Scientist: How does a small protein grip a site made mostly of strands, where backbone groups need hydrogen-bond partners and greasy side chains sit beside charged ones? That is the problem posed by this DUF736 family protein from Hyphomicrobiales, and our candidate is a 90-residue minibinder.

The target sequence is: MADMTNYIRFNGDELSGNLASLNYDIDVIGERFHSDNEKAPLFRLFGSSPRGRKIEIGGIWQKVSQKEKPYYTLSVNTGFGKINANLGR

The starting binder is: QNILDNMSFVDQLYEISKLFAKAGKPEVAEQFAKIADDFVDRTGGPSAPSEDIVRVYPMNQPYPDAAGFFEEFRRLREEYRPEIERLLNQ

This is the structural model for those sequences.
């Protein structure tokens, strides 16, 4: 079984993935968010508490580069700090 | 207190680019924007939502495909650090 880190796998309106570094290792799930607020995330992200509870930890946003190409950002609160990342292939 | 600390790699580059453009230094602004544009082109595609797996690129984590962009930004940010800090404090 592959033990992949720092990825997001999209599956329609849902996602799963992992965020990892030396001081965190968090499996994430997510769901598409529909909102009239243009600042709202495209997806809401959730982690699991030690006792298995679903905890909202952040989101994924779609943004536009200066060349008018979409790019995606991820922002997640780990409880000991915030992670900000870009998504890409 | 530094708003850049709450931004992704691409967002930081564009924000710094905007600071220099507003300060009348478009040649410096372009250096930062080009790194962001090239990163988006290299890693990008409007794939989400999709069935694709995408990578997560936090600041300062090495991936072979991304390490050069992070190093170039680090070098350039160090070169202009005093001016960036001054412009952020206006």
């Amino acid at each position: 079984m592959a033990d992949m880190t720092n990825y997001i796998r999209f599956n329609g309106d849902e996602l799963s993935g992992n965020l990892a570094s030396l001081n965190y290792d968090i499996d994430v799930i997510g769901e598409r968010f529909h909102s009239d607020n243009e600042k709202a995330p495209l997806f809401r992200l959730f982690g699991s508490s030690p006792r298995g509870r679903k905890i909202e930890i952040g989101g994924i946003w779609q943004k536009v580069s200066q060349k008018e190409k979409p790019y995606y950002t991820l922002s997640v609160n780990t409880g000991f700090g915030k992670i900000n990342a870009n998504l890409g292939r | 207190q530094n708003i850049l600390d709450n931004m992704s790699f691409v967002d930081q580059l564009y924000e710094i680019s905007k600071l220099f453009a507003k300060a009348g230094k478009p040649e410096v602004a372009e250096q930062f924007a080009k790194i962001a544009d090239d990163f988006v082109d290299r890693t990008g595609g409007p794939s989400a939502p999709s069935e694709d797996i995408v990578r997560v690129y936090p600041m300062n984590q090495p991936y072979p495909d991304a390490a050069g962009f992070f190093e170039e930004f680090r070098r350039l940010r160090e070169e202009y650090r005093p001016e960036i800090e001054r412009l952020l404090n206006q």

Colleague: The structures and effects here all come from comparing computed interfaces, not from measurement. At the start, binder residues 52 to 57 make backbone hydrogen bonds with two stretches of the target, N6 to F10 and N86 to G88. The binder's first two helices meet target Y71, N86 and the region from K63 to K69. Each mutant is compared with the baseline, meaning the best design so far.

Scientist: Take N6G, V40W, A48M and R55I together. Binder N6 grazes target N84, V40 rests on target Y71, and the backbones of A48 and R55 bond to target Y72 and G88. Do we lose affinity?

Colleague: Yes, predicted affinity falls. G6 bonds to target N84, W40 spreads over target K69, P70 and Y71, and I55 keeps the backbone bond. But M48 trades its bond for packing, and binder D37 lets go of target Q66. No single mutation can be blamed, and we keep the starting design.

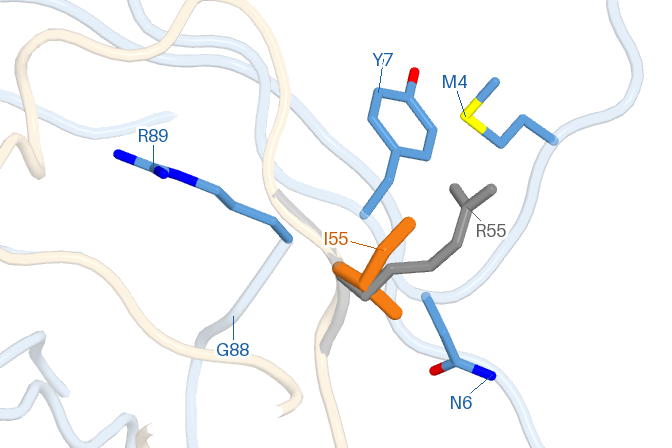
R55I near target N6, Y7, G88 and R89, with the old side chain gray, the new one orange and target residues blue. In every panel, a dashed line is a polar contact in that particular model; the text counts only contacts that most of the models share.

Scientist: Binder M7, in a loop, only brushes target N84. With M7T, would binding suffer?

Colleague: No, it is predicted to hold steady. Threonine brushes the same residue, suggesting that little depends on this side chain. The baseline stays.

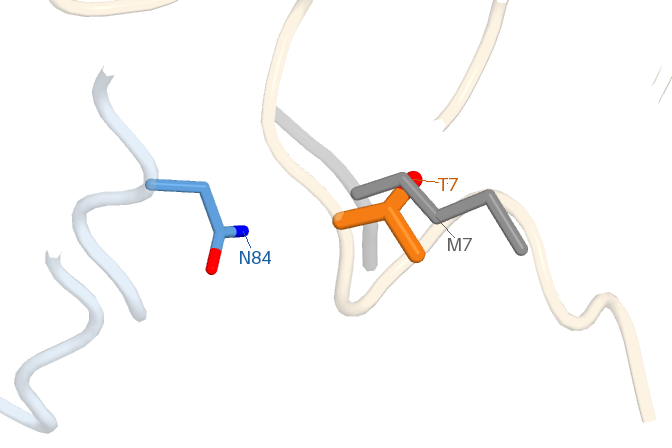
M7T beside target N84.

Scientist: Consider F9H, V10I, D11L and R55S. In the binder's first helix, F9 and V10 bond through their backbones to target N86, and V10 packs against target Y71 and N86. D11 forms a salt bridge with target K63 and a hydrogen bond with target Y71, while R55 pairs with target G88. Is this bad news?

Colleague: Yes, predicted binding suffers badly. S55 still pairs, but both backbone bonds from the helix to target N86 disappear, and leucine cannot replace aspartate's salt bridge or hydrogen bond. Losing that polar cluster is a plausible cause, though the mutations aren't separated. We discard them.

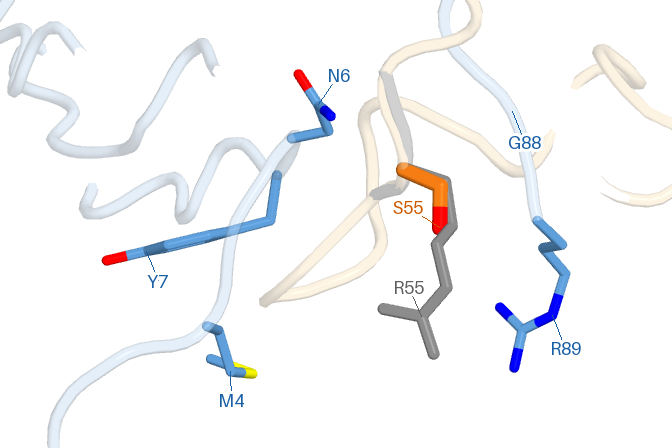
R55S near target N6, Y7, G88 and R89.

Scientist: Does V10K alone, at that valine against target Y71 and N86, leave binding unchanged?

Colleague: No, modelled binding goes down, so valine stays. Lysine keeps the same contacts, but binder F39 leaves target N86 and binder D37 leaves target Q66. Perhaps a long, charged side chain fits poorly here and unsettles the second helix.

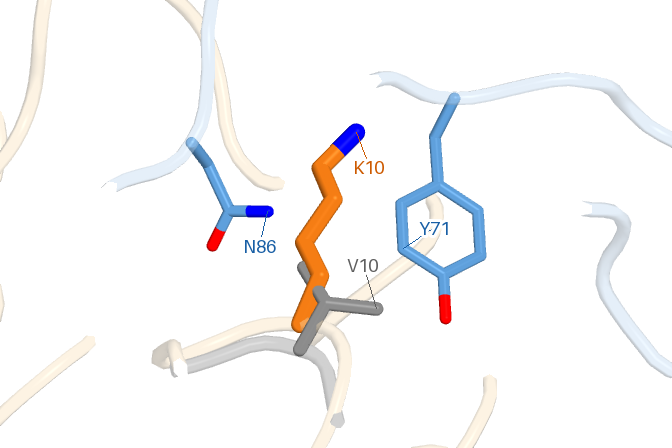
V10K beside target Y71 and N86.

Scientist: Binder E30, in the second helix, has no lasting contact with the target. Does the E30K mutant bind more tightly than the baseline?

Colleague: No, predicted binding is essentially unchanged, and we leave it out. Lysine finds no partner either. Binder D37 again loses target Q66, so that loss alone probably doesn't explain the earlier declines.

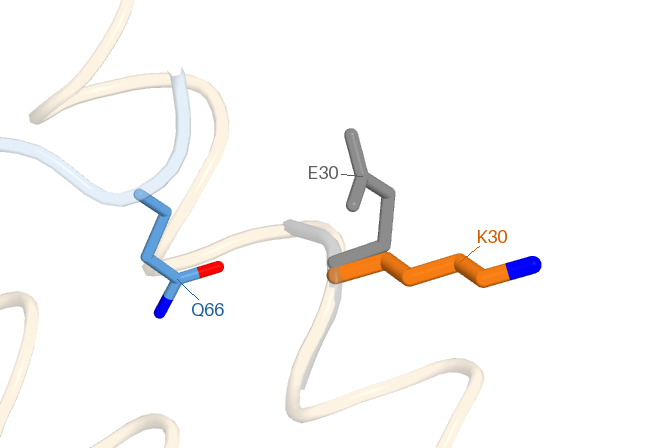
E30K with target Q66.

Scientist: Now Y14V, F39R, A48M and P58I. Binder Y14 lies against target S65, Q66 and Y71, F39 against target N86, and P58 against target A85, while A48 bonds to target Y72. True or false: these change binding very little.

Colleague: True, by prediction. V14 gives up target Q66 and R39 has no stable contact. Meanwhile M48 nestles among target F10, L42, F43 and Y72, and I58 reaches target I83 as well as A85. Gains may offset losses, and the baseline stands.

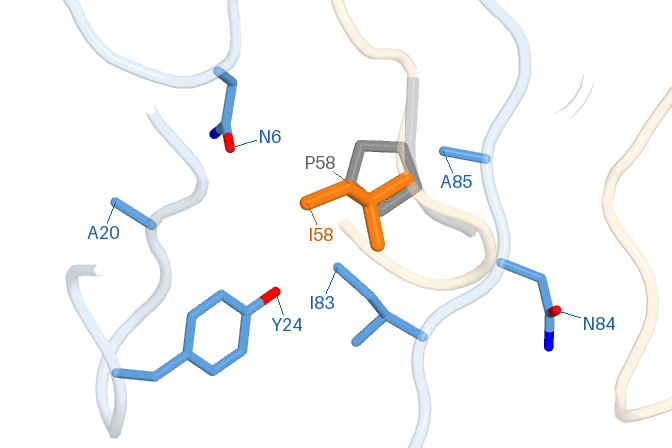
P58I near target N6, Y24, I83 and A85.

Scientist: Binder P58 sits just past the strand, touching target A85. If we make P58K by itself, do we lose affinity?

Colleague: No, we are predicted to gain it, and this becomes the baseline. Lysine hydrogen-bonds to target N6 and Y24 and to the backbone of target A20. A flexible side chain probably reaches neighbours that proline's ring cannot, and removing the ring may also relax the loop.

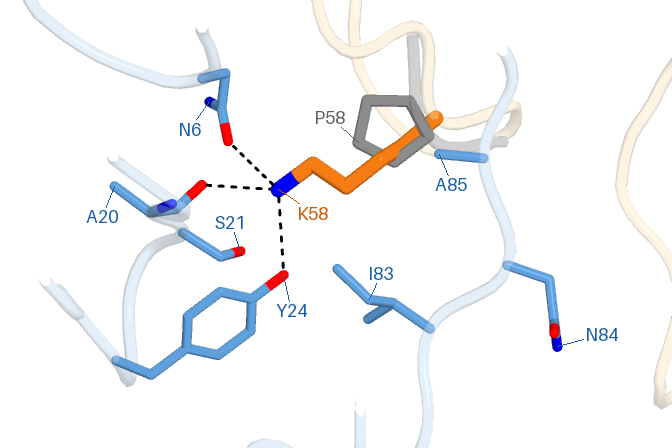
P58K among target N6, A20, Y24 and A85.

Scientist: Binder E72, in the third helix, makes no regular target contact. Would binding suffer with E72R?

Colleague: No, it is expected to hold steady. Arginine makes none either, presumably being too remote for the charge reversal to matter. We keep glutamate.

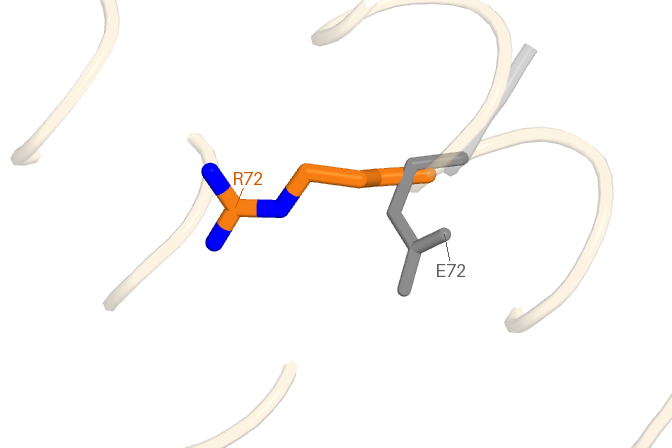
E72R, with no target residue close enough to be drawn.

Scientist: Take T43F, P46V, P49L and K58M. Binder T43 touches target G88 and pairs backbones with target R89, and P46 packs against target F10, Y72 and L87. P49 has no firm contact in this baseline, and K58 has those hydrogen bonds. Is the combination bad news?

Colleague: No, it's good news: predicted binding rises, and all four enter the baseline. F43 keeps the backbone bond, V46 lies against target Y72 and G88, and L49 grazes target R32. M58 swaps hydrogen bonds for packing on target N6, I83 and A85. Nearby, binder G45 gains a backbone bond to target R89, and binder A48 settles onto target F10 and F43. The loop may be better seated, but no one mutation can take the credit.

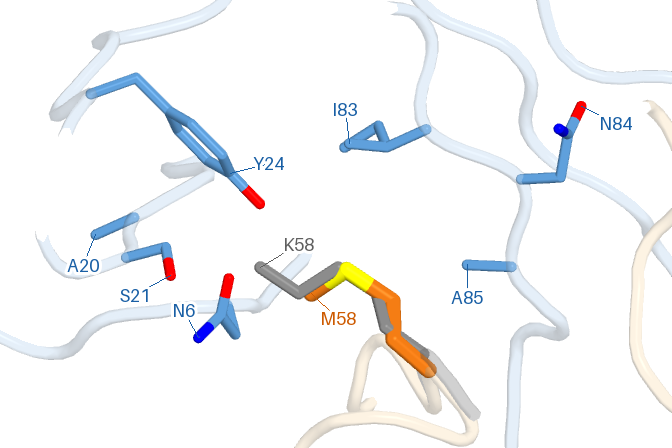
K58M among target N6, Y24, I83 and A85.

Scientist: What about V10E, R42I, G45Y and Y57H? Binder V10 sits against target Y71 and N86, R42 skims target R89, and G45 bonds to that same arginine. Y57 pairs with target N86 and covers target G88. Do they leave binding unchanged?

Colleague: No, predicted binding drops sharply, and we reject them. The mutant has no reliable bound arrangement, so its contacts can't be read. A charge at binder position 10 is suspect, given V10K, but so is a bulky ring replacing the loop's glycine.

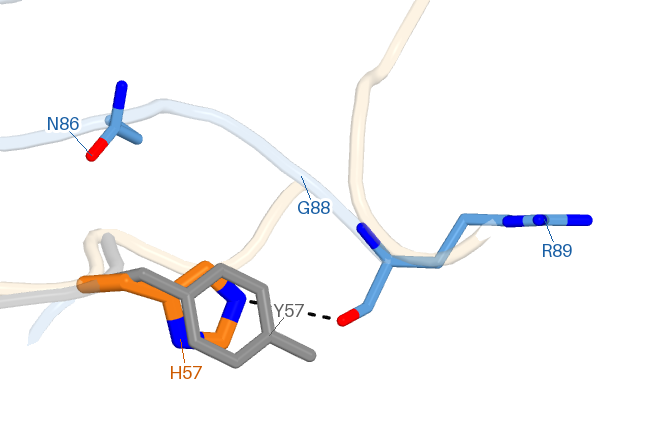
Y57H near target N86, G88 and R89.

Scientist: In the current baseline, binder E30 just reaches target Q66. Does E30M bind more tightly?

Colleague: No, computed binding is much the same, so the baseline stays. Methionine finds nothing stable to pack against. Binder G45 loses its bond to target R89 without evident cost.

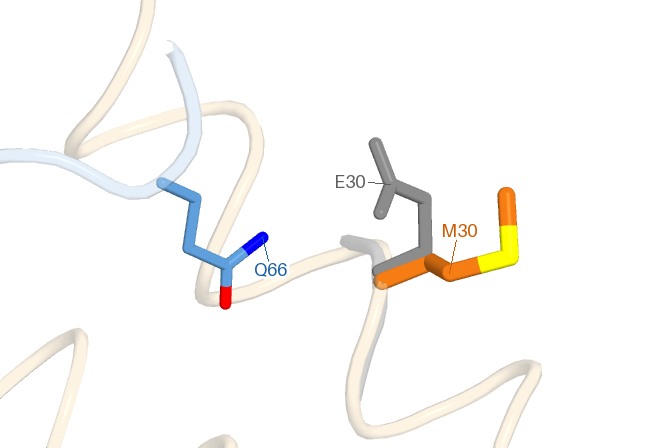
E30M with target Q66.

Scientist: Binder M58 packs against target N6, I83 and A85. True or false: M58D changes binding very little.

Colleague: True, in the predictions. Aspartate only skims target Y24, I83, N84 and A85, while binder S8 and D11 gain hydrogen bonds to target T73. Either those compensate or methionine's packing isn't essential. We retain methionine.

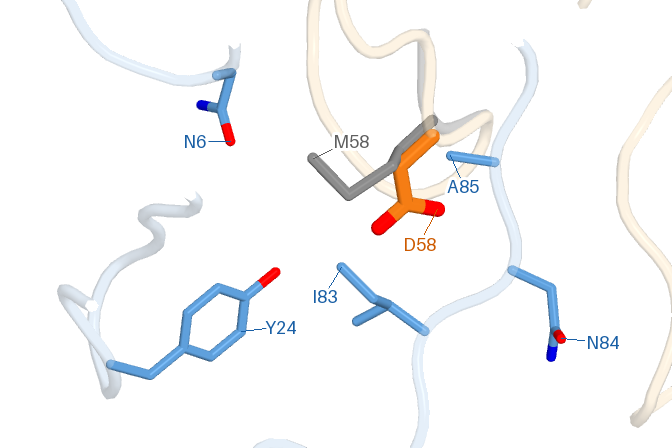
M58D near target Y24, I83, N84 and A85.

Scientist: Binder E51, in the loop before the strand, brushes target F10. If we make E51S, do we lose affinity?

Colleague: No, predicted affinity is kept. Serine lightly touches target F10 and N11, so the acid seems dispensable. The baseline is unchanged.

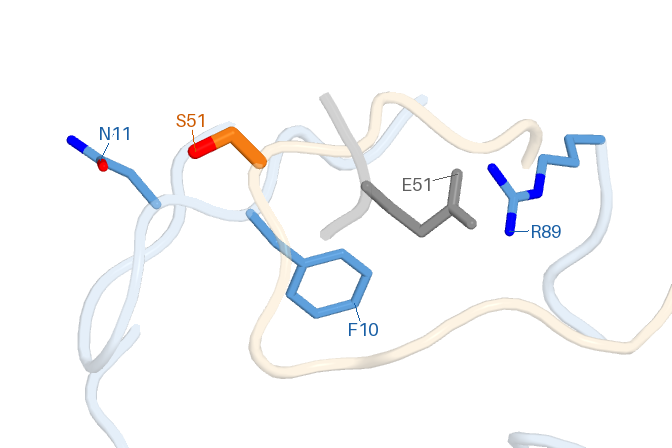
E51S near target F10, N11 and R89.

Scientist: Consider F9L, E30R, A48S and L49N. Binder F9 bonds through its backbone to target N86, and A48 rests on target F10 and F43. E30 and L49 graze target Q66 and R32, respectively. Would binding suffer?

Colleague: No, modelled binding holds steady. L9 preserves the backbone bond, which needs no aromatic ring, and R30 has no lasting partner. S48 keeps the packing, adds target Y72, and joins N49 in hydrogen-bonding to target R32. Bonds elsewhere to target Q66 and R89 vanish, perhaps cancelling the gains. None of these is carried forward.

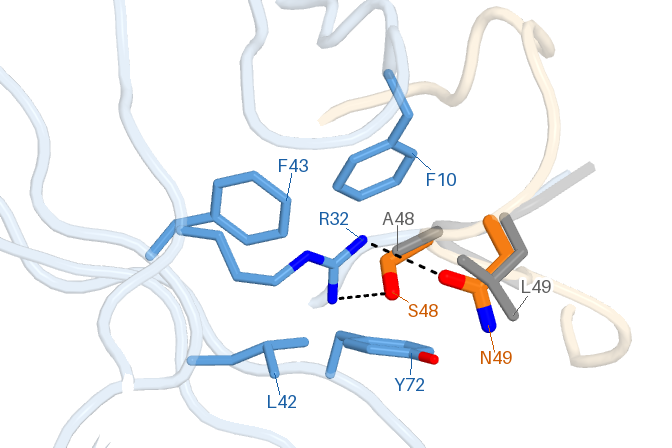
A48S and L49N near target F10, R32, F43 and Y72.

Scientist: Binder S8, just before the first helix, tucks against target T73 and A85 and hydrogen-bonds to target N86. Is S8K bad news?

Colleague: Yes, predicted binding suffers, so serine stays. Lysine bonds to target T73 and reaches target S75 and N84, but gives up the contacts with target A85 and N86. Binder D11 also stops packing against target K63. This spot probably suits a small side chain whose hydroxyl can meet the asparagine.

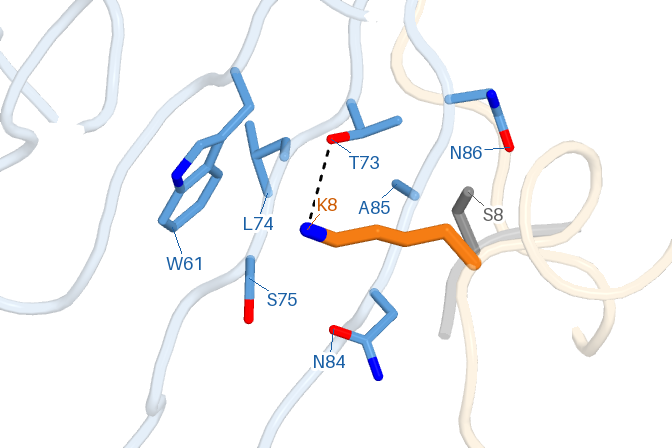
S8K among target T73, S75, N84, A85 and N86.

Scientist: Take G45D, E51L, R55T and M58P. Binder G45 bonds to target R89, E51 brushes target F10, R55 pairs with target G88, and M58 lies against target N6, I83 and A85. Do these leave binding unchanged?

Colleague: No, computed binding falls steeply, and the baseline stands. T55 still pairs, but D45 loses the bond, L51 drifts out of contact, and P58 holds only target A85. Binder A48 also leaves target F10 and F43. Replacing glycine may distort the loop, and restoring proline may undo the earlier gain, but neither effect is isolated here.

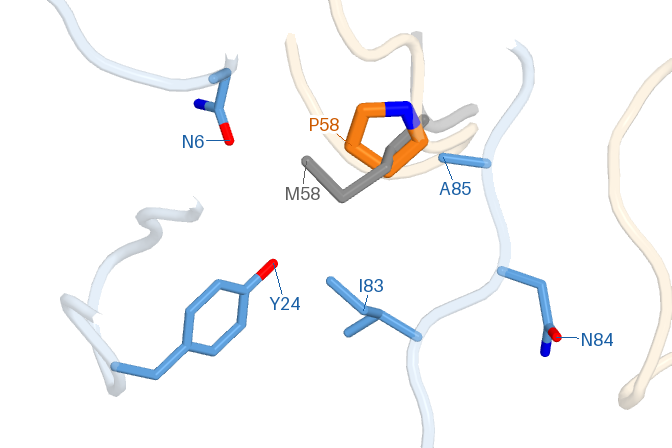
M58P near target N6, I83 and A85.

Scientist: Binder A33, in the second helix, is just within reach of target Q66. Does A33D bind more tightly than the baseline?

Colleague: No, predicted binding hardly moves, and we keep alanine. Aspartate does pack against the glutamine, but a contact at this edge apparently adds little.

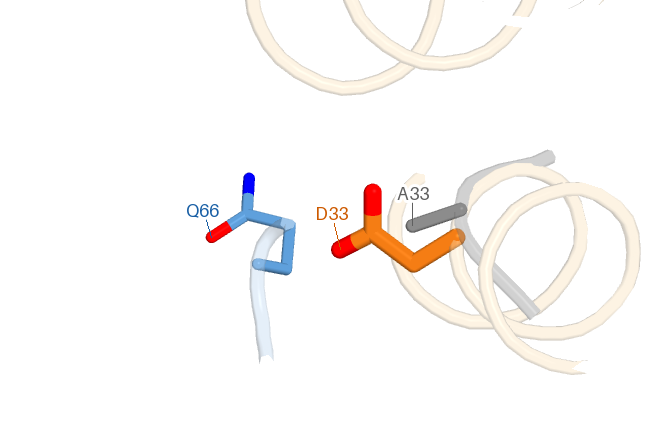
A33D beside target Q66.

Scientist: Binder E30 skims that same target glutamine. True or false: E30D changes binding very little.

Colleague: True, as modelled, and the baseline stays. The shorter acid makes no regular contact. Like lysine, methionine and arginine here, it finds no partner, which suggests the position lies outside the working interface.

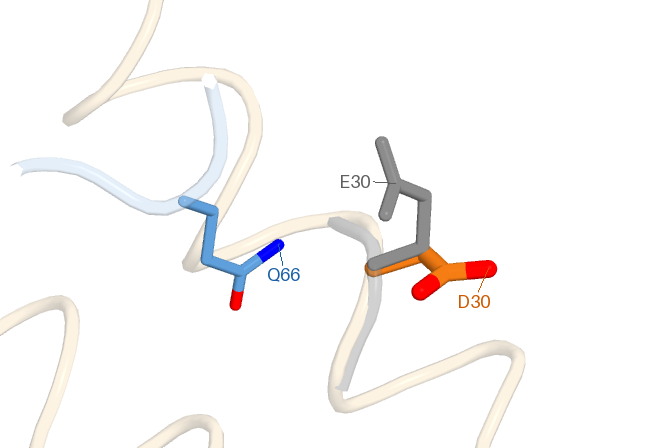
E30D with target Q66.

Scientist: If we make A33Y, replacing the binder alanine that grazes target Q66 with a large ring, do we lose affinity?

Colleague: No, predicted affinity is kept. Tyrosine packs against target Q66, while binder D37 loses its hydrogen bond to it. With both an acid and an aromatic tolerated, this position seems undemanding. Alanine stays.

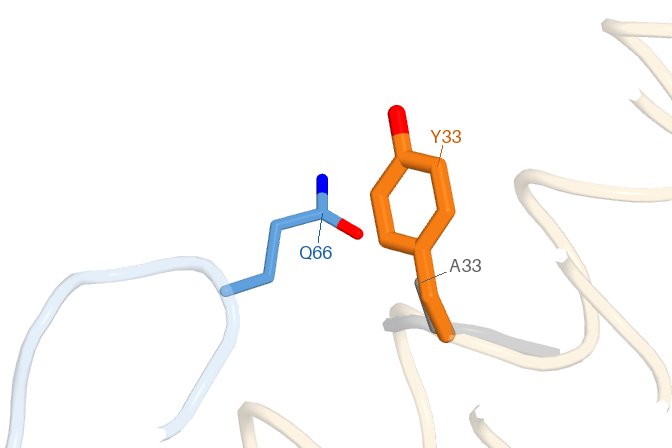
A33Y beside target Q66.

Scientist: Which design is best overall?

Colleague: The one carrying T43F, P46V, P49L and, by way of lysine, P58M. Its interface is confidently modelled, and it is predicted to bind far better than the start.

Its sequence is: QNILDNMSFVDQLYEISKLFAKAGKPEVAEQFAKIADDFVDRFGGVSALSEDIVRVYMMNQPYPDAAGFFEEFRRLREEYRPEIERLLNQ

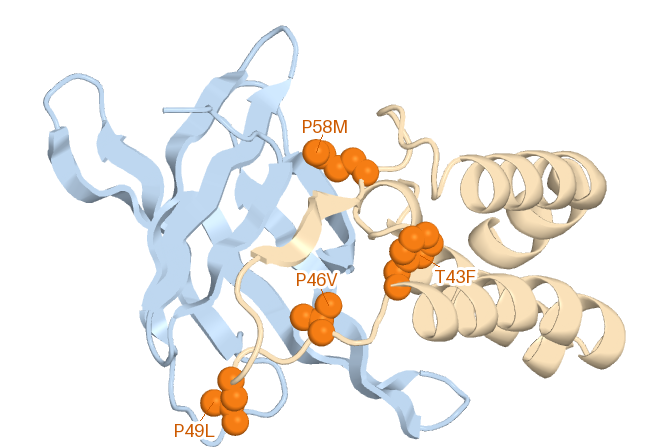
The whole final complex, with the target pale blue, the binder pale orange and side chains that differ from the start as orange spheres.

Scientist: So what does this target want from a binder?

Colleague: The predictions favor a strand that pairs with the target's backbone on both sides, with binder I53 against target Y7 and R9, and the valines at 54 and 56 against hydrophobic target residues such as I8, F10, L19 and L87. Binder R55 pairs through its backbone, though every mutant replacing it fares worse, always alongside other mutations.

Around target N86 and Y71, they favor a small hydrogen-bonding residue at binder position 8, backbone bonds from 9 and 10, and a compact hydrophobic side chain at 10. Binder acids complement the target's lysines, with D11 meeting K63 and D41 meeting K67 and K69. The best design also has F43, V46 and L49, adopted as a group, with its A48 resting on target F10 and F43. At binder position 58, lysine beats proline, and methionine and aspartate fare alike, so no single chemistry appears necessary.

They argue against lysine at binder positions 8 or 10 and proline at 58 and, less certainly, against replacing binder D11 or G45. The mutations tried at binder positions 7, 30, 33, 51 and 72 offer little predicted gain, even when they add a contact.